# Mutating a nanobody against a DUF6894 domain-containing protein

The target is a DUF6894 domain-containing protein from Alphaproteobacteria.

Target sequence: MPRFYINFRNADEIAKDDIGVELPSLEDARAVALISAREIVADNIKGNAKNPLEAVIITGESGEDLMTIPARDVLPESLKK

Starting nanobody, numbered sequentially: DVQLQASGGGSVQAGGSLRLSCVASQNIHRFYAVGWYRQVPGSQRERVALIYADVITYAGSVEGRFTISRDNAKNSIYLQMNNLKPEDSAVYYCRARRLRDYWGQGTQVTVSS

Computed backbone of the complex, before any changes:
Amino acid sequence: MPRFYINFRNADEIAKDDIGVELPSLEDARAVALISAREIVADNIKGNAKNPLEAVIITGESGEDLMTIPARDVLPESLKK
Amino acid sequence: DVQLQASGGGSVQAGGSLRLSCVASQNIHRFYAVGWYRQVPGSQRERVALIYADVITYAGSVEGRFTISRDNAKNSIYLQMNNLKPEDSAVYYCRARRLRDYWGQGTQVTVSS
């Protein structure tokens, strides 16, 4: 199975994933990344974070960018209004 | 800041069992990766068991003998270690990751033949 790394970016830095996870597909990695991103965004809202999540970046074993999910795409449609 | 407190280590004879606990100062469900690592003096810290999102993986040397679990109500991560072998002797560290890594202080496991 391919190995994916789920990285989190805010204005100051990228919190790089040095663990990774083996998943059957990039679509499965996206689903995993969204679960984590929603928890981070929820905490950013609760704490009125000065430096909230900007994006989630899924990379492969060579460090290549496979997918970037902007934080606004993590939100339910009703919260974007 | 997040604090992890590891406990449950001790001395046991081969074939015995131990259960390690790691208590977090924050809700453990907020961490997308939680796990247990171990280190023998002079070696690198090695992964033993990991919960990454909802995917559980084990090092091959412990598969079938160790079980990692999480109890969100108690903010705790556990490692049930059965059929222990002298080769399992190490300091065991819990790890939790969200934006940054947090490590417990370690708990010694000693398995005598």

All structures and all effects of mutations described here are computed predictions, not measurements.

## Y52R

The Y52R variant looks like a much worse binder than the incumbent, the best design so far. The binder's Tyr52, in CDR2, lies against target Ile6, Ile19, Gly20, Val21 and Val32 and hydrogen-bonds to Asp17. With arginine, the model cannot place the binder reliably. A flexible, charged chain probably substitutes poorly for a flat ring on this largely nonpolar patch.

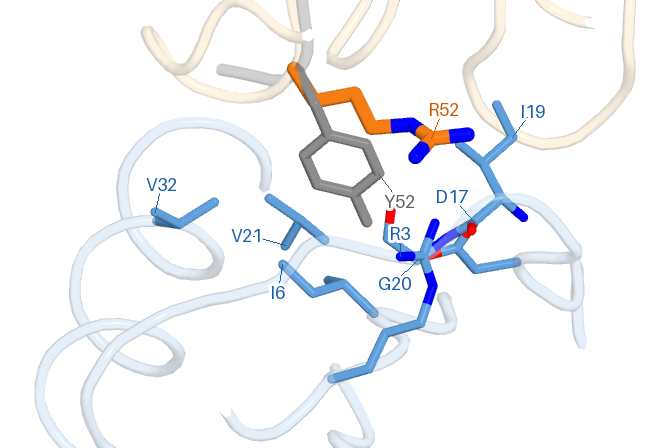
Y52R overlaid on the earlier pose near target Asp17, Ile19 and Val21, with the old side chain gray, the new one orange and target residues blue. Throughout, dashed lines are the polar contacts of just the one model drawn; the text follows the consensus of the predictions, so the two can differ.

## Y32F + Y52R + R98F

By the model's reckoning, this variant binds far more weakly than the incumbent. The binder's Tyr32, in CDR1, touches target Phe8 and Ser36, while Arg98, in CDR3, meets Ile40 and forms a salt bridge with Asp43. No dependable pose emerges. Y52R alone does as much, so we cannot judge either phenylalanine.

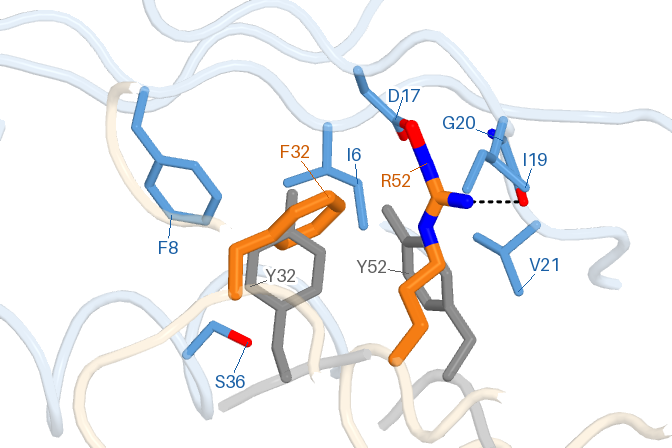
Y52R and Y32F near target Phe8, Asp17, Ile19 and Ser36.

## R98K

R98K is predicted to bind about as tightly as the incumbent, which stays. Lysine keeps the salt bridge to target Asp43 but loses contact with Ile40, and the binder's Arg30 no longer rests against Asp43. The two positive side chains appear interchangeable here.

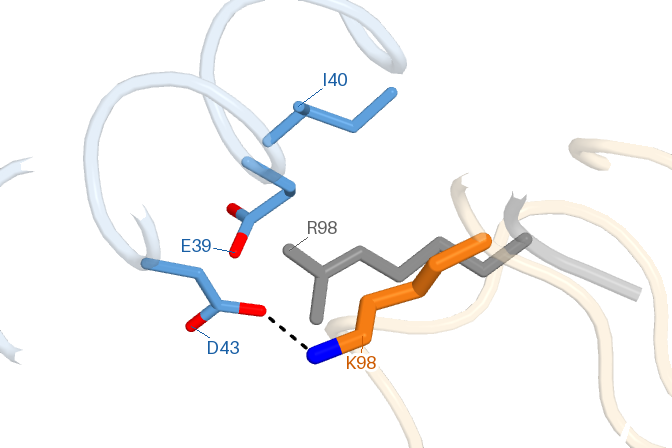
R98K beside target Glu39, Ile40 and Asp43.

## L99I

L99I looks neither better nor worse than the incumbent and is not retained. In CDR3, the binder's Leu99 touches target Phe8 and Ile40. Isoleucine keeps Ile40 and trades Phe8 for Ala15, plausibly an even exchange of nonpolar surface.

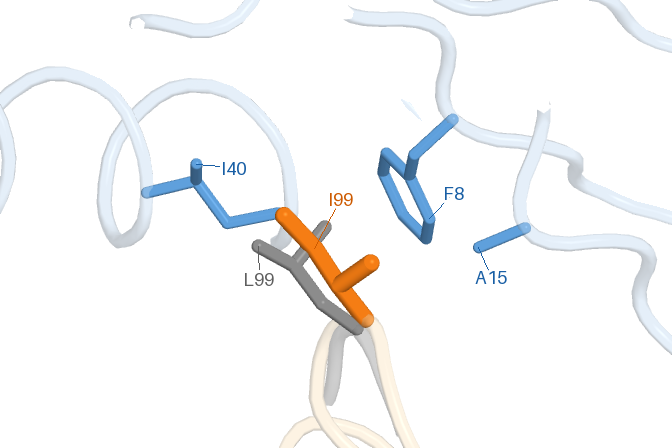
L99I among target Phe8, Ala15 and Ile40.

## Y52L + R97L + D101E

The model rates this variant a far weaker binder than the incumbent. Besides losing the Tyr52 ring, it gives up CDR3's Arg97, which pairs with target Asp18 and hydrogen-bonds to the Lys16 backbone. Leucine can do neither, and D101E preserves a negative charge that sat near Asp18. The pose is uncertain, and no single mutation can be blamed.

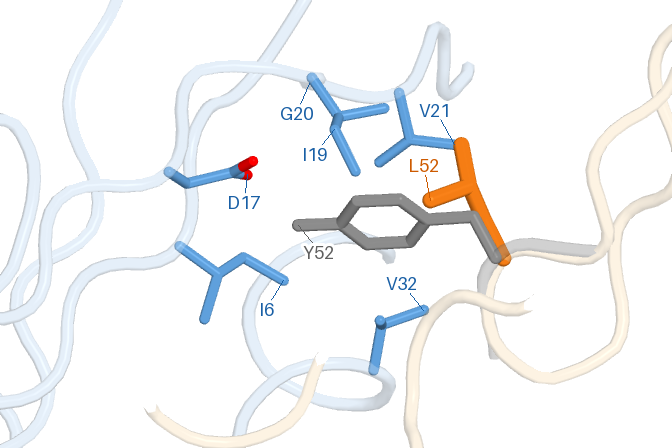
Y52L overlaid on the earlier pose near target Asp17, Ile19 and Val21.

## H29S + D54N + R98L

This variant is predicted to bind much more tightly and becomes the incumbent. The binder's Leu98 gives up arginine's salt bridge with target Asp43 and lies along the helix at Ser36, Glu39 and Ile40. His29 only grazed Glu39, and neither Ser29 nor either residue at binder position 54 makes a lasting contact.

Elsewhere, the binder's Arg30 gains a salt bridge to Glu39, Arg97 exchanges its backbone hydrogen bond for a salt bridge to Asp17, and Asp101 no longer sits close to the like-charged Asp18. Leucine is the likeliest cause, but this comparison cannot separate the three mutations.

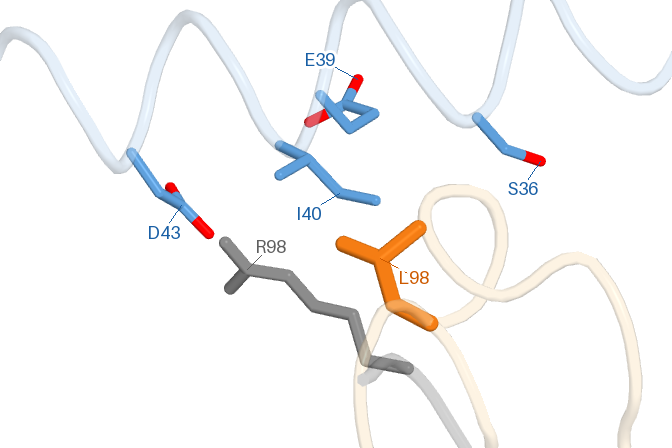
R98L beside target Ser36, Glu39, Ile40 and Asp43.

## L98S

L98S looks like a worse binder than the new incumbent. Serine makes no lasting contact where leucine covered the target helix, and the binder's Arg30 loses its salt bridge to Glu39. A small polar side chain probably leaves useful surface uncovered.

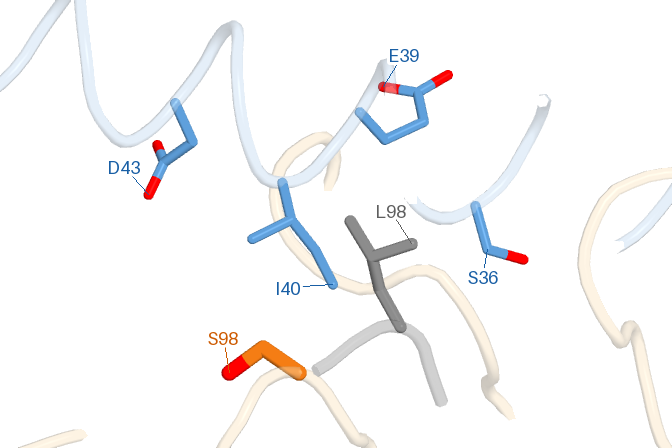
L98S near target Ser36, Glu39 and Ile40.

## R95M + L98S + L99V

By the model's reckoning, this variant is weaker than the incumbent. In CDR3, Met95 loses arginine's salt bridge to target Asp18, Ser98 again falls short of the helix, and Val99 keeps Ile40 but misses Phe8. L98S alone gives a similar result, so the cost of the other two mutations is unclear.

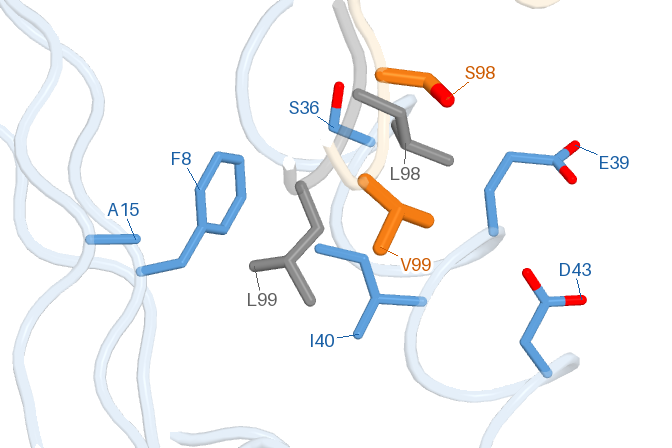
L98S and L99V near target Phe8, Ser36, Glu39 and Ile40.

## V55I

V55I is predicted to bind much less tightly than the incumbent. The binder's Val55, in CDR2, touches target Val21, and adding just one carbon leaves the model without a reliable pose. Crowding is possible, but the contacts do not explain so large an effect.

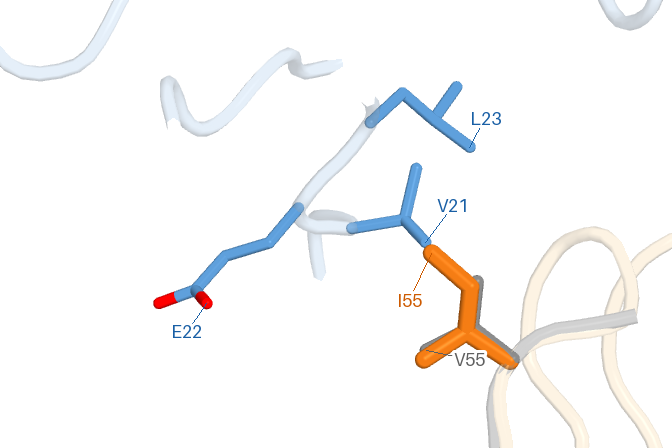
V55I overlaid on the earlier pose near target Val21, Glu22 and Leu23.

## R30A + L98Q + L99R

This variant looks like a far worse binder than the incumbent, and its pose shifts. In CDR1, Ala30 touches the target helix but cannot reproduce arginine's salt bridges to Glu39 and Asp43. The binder's Gln98 only brushes Ile40 and Asp43, and Arg99 only brushes Asn10 and Ala15. Charge pairing and nonpolar contact disappear together, and either loss may matter.

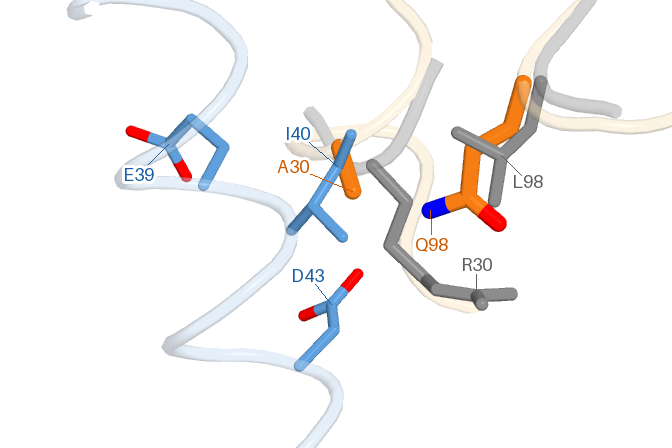
R30A and L98Q near target Glu39, Ile40 and Asp43, with the old binder overlaid on the new pose.

## L98R

The model rates L98R a much weaker binder than the incumbent. This reversion keeps Ser29 and Asn54, so it isolates binder position 98 and supports crediting leucine with the earlier gain.

Arginine recovers its salt bridge to target Asp43 but leaves Ser36 and Glu39. The binder's Arg30 loses Glu39, Arg97 loses Asp17, and Asp101 again approaches Asp18. Even serine costs less, which suggests that arginine both forfeits leucine's fit and unsettles neighboring charge pairs. One extra salt bridge need not improve an interface.

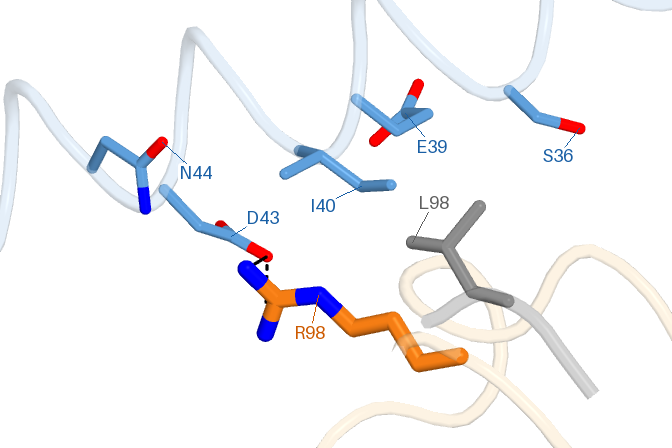
L98R beside target Ser36, Glu39, Ile40 and Asp43.

## Y52K + R97K + L98G

This variant is predicted to bind far less tightly than the incumbent, and its placement is uncertain. Lys97 preserves the charge that faced target Asp17 and Asp18, but Lys52 removes the binder's ring and Gly98 has no side chain to offer the helix. We therefore cannot tell whether lysine would serve at position 97.

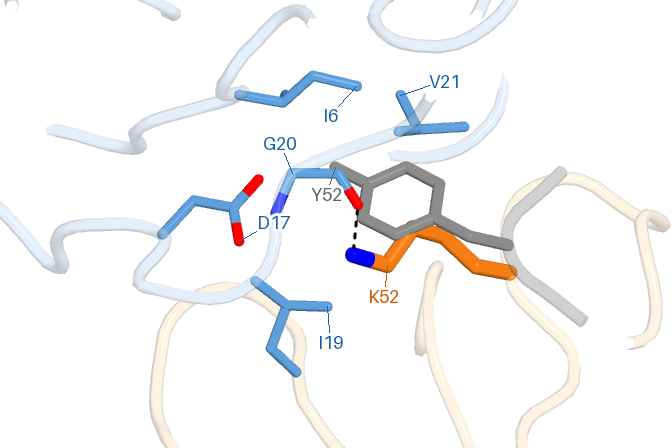
Y52K near target Ile6, Asp17, Ile19 and Val21.

## R30H + Y52R + R95Y

This variant looks much worse than the incumbent, with no trustworthy pose. Histidine, mostly neutral, and tyrosine replace the binder arginines that paired with target Glu39 and Asp43 and with Asp18, respectively. Y52R was damaging by itself earlier, so their contributions are obscured.

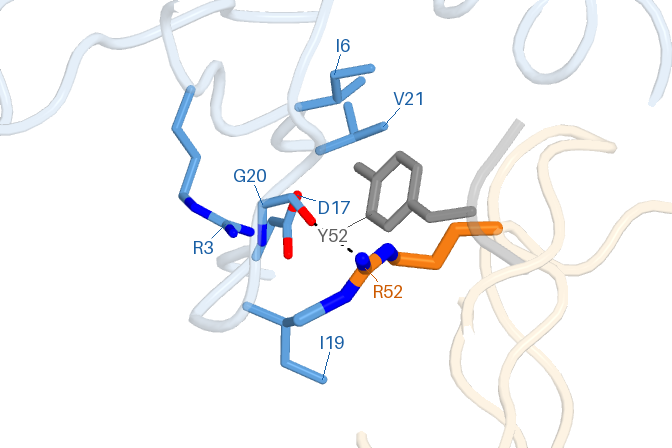
Y52R near target Asp17, Ile19, Gly20 and Val21.

## R30L + A33L + R97L

By the model's reckoning, this variant is far weaker than the incumbent and has no settled pose. Leucines at binder positions 30 and 97 cannot form salt bridges to the target's acidic helix face or loop. A33L also adds bulk at a CDR1 position with no stable target contact. Lost charge pairing is a plausible cause, though not an isolated one.

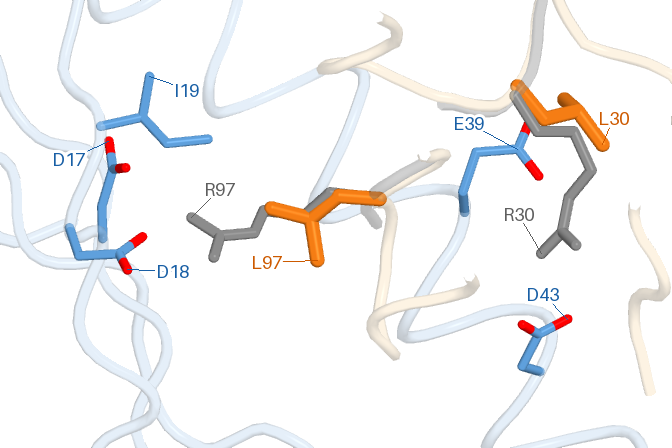
R97L and R30L overlaid on the earlier pose near target Asp17, Asp18, Glu39 and Asp43.

## V55W + R95D + L99W

This variant is predicted to bind much less tightly than the incumbent, and the model cannot position it with confidence. The binder's Asp95 puts a negative charge where arginine paired with target Asp18, while the tryptophans add bulk at positions that faced Val21, Phe8 and Ile40. Repulsion, crowding or both could be responsible.

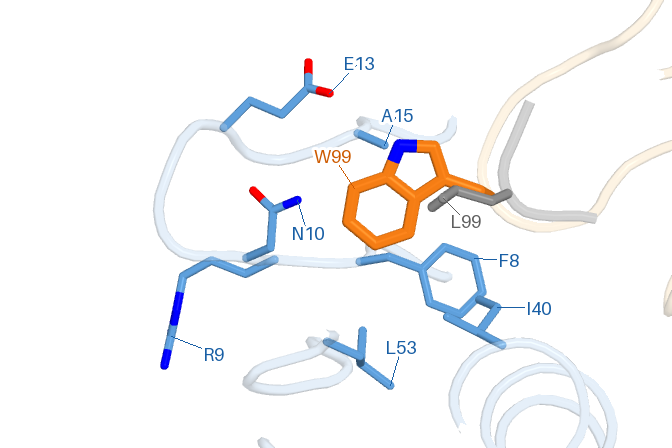
L99W near target Phe8, Asn10, Ala15 and Ile40.

## L99M

L99M looks like a better binder than the incumbent and replaces it. Methionine keeps leucine's contacts with target Phe8 and Ile40 and also reaches Asn10 and Ala15 on the strands. The binder's Arg97 regains its hydrogen bond to the Lys16 backbone but loses contact with Ile19. A flexible, unbranched side chain seems to span a site that leucine and isoleucine each cover only in part.

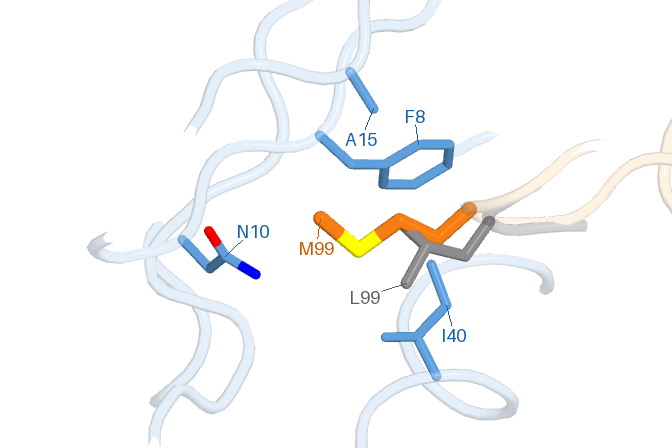
L99M among target Phe8, Asn10, Ala15 and Ile40.

## The resulting design

The best design carries H29S + D54N + R98L + L99M. It is predicted to bind far better than the starting nanobody, although its modelled interface is only moderately confident.

Final sequence: DVQLQASGGGSVQAGGSLRLSCVASQNISRFYAVGWYRQVPGSQRERVALIYANVITYAGSVEGRFTISRDNAKNSIYLQMNNLKPEDSAVYYCRARLMRDYWGQGTQVTVSS

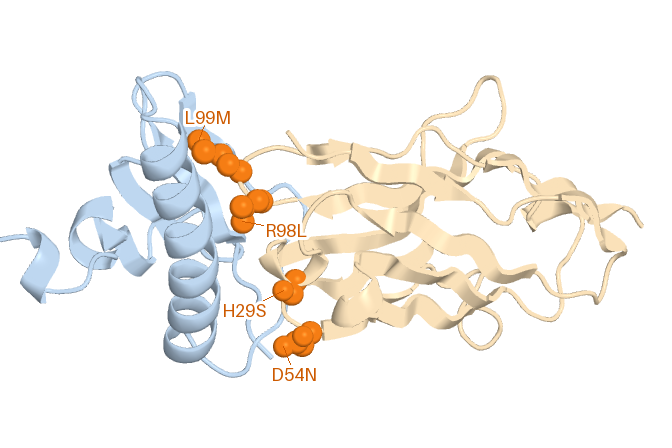
The final complex, with the target pale blue, the binder pale orange and side chains that differ from the start as orange spheres.

## What the target wants from a binder

The predictions favor nonpolar CDR3 side chains around target Ile40. Leucine at binder position 98 suits the helix at Ser36, Glu39 and Ile40, while methionine at 99 extends across to Phe8, Asn10 and Ala15. In CDR2, they favor keeping Tyr52 against the target loop from Asp17 to Val21, with Val55 beside Val21.

Positive binder residues complement the surrounding acids: Arg30 faces target Glu39 and Asp43, and Arg95 and Arg97 face Asp18. These arginines were only replaced alongside other mutations, so their individual importance is less certain.

The predictions argue most directly against arginine at binder positions 52 and 98, serine at 98, and even the small step from valine to isoleucine at 55.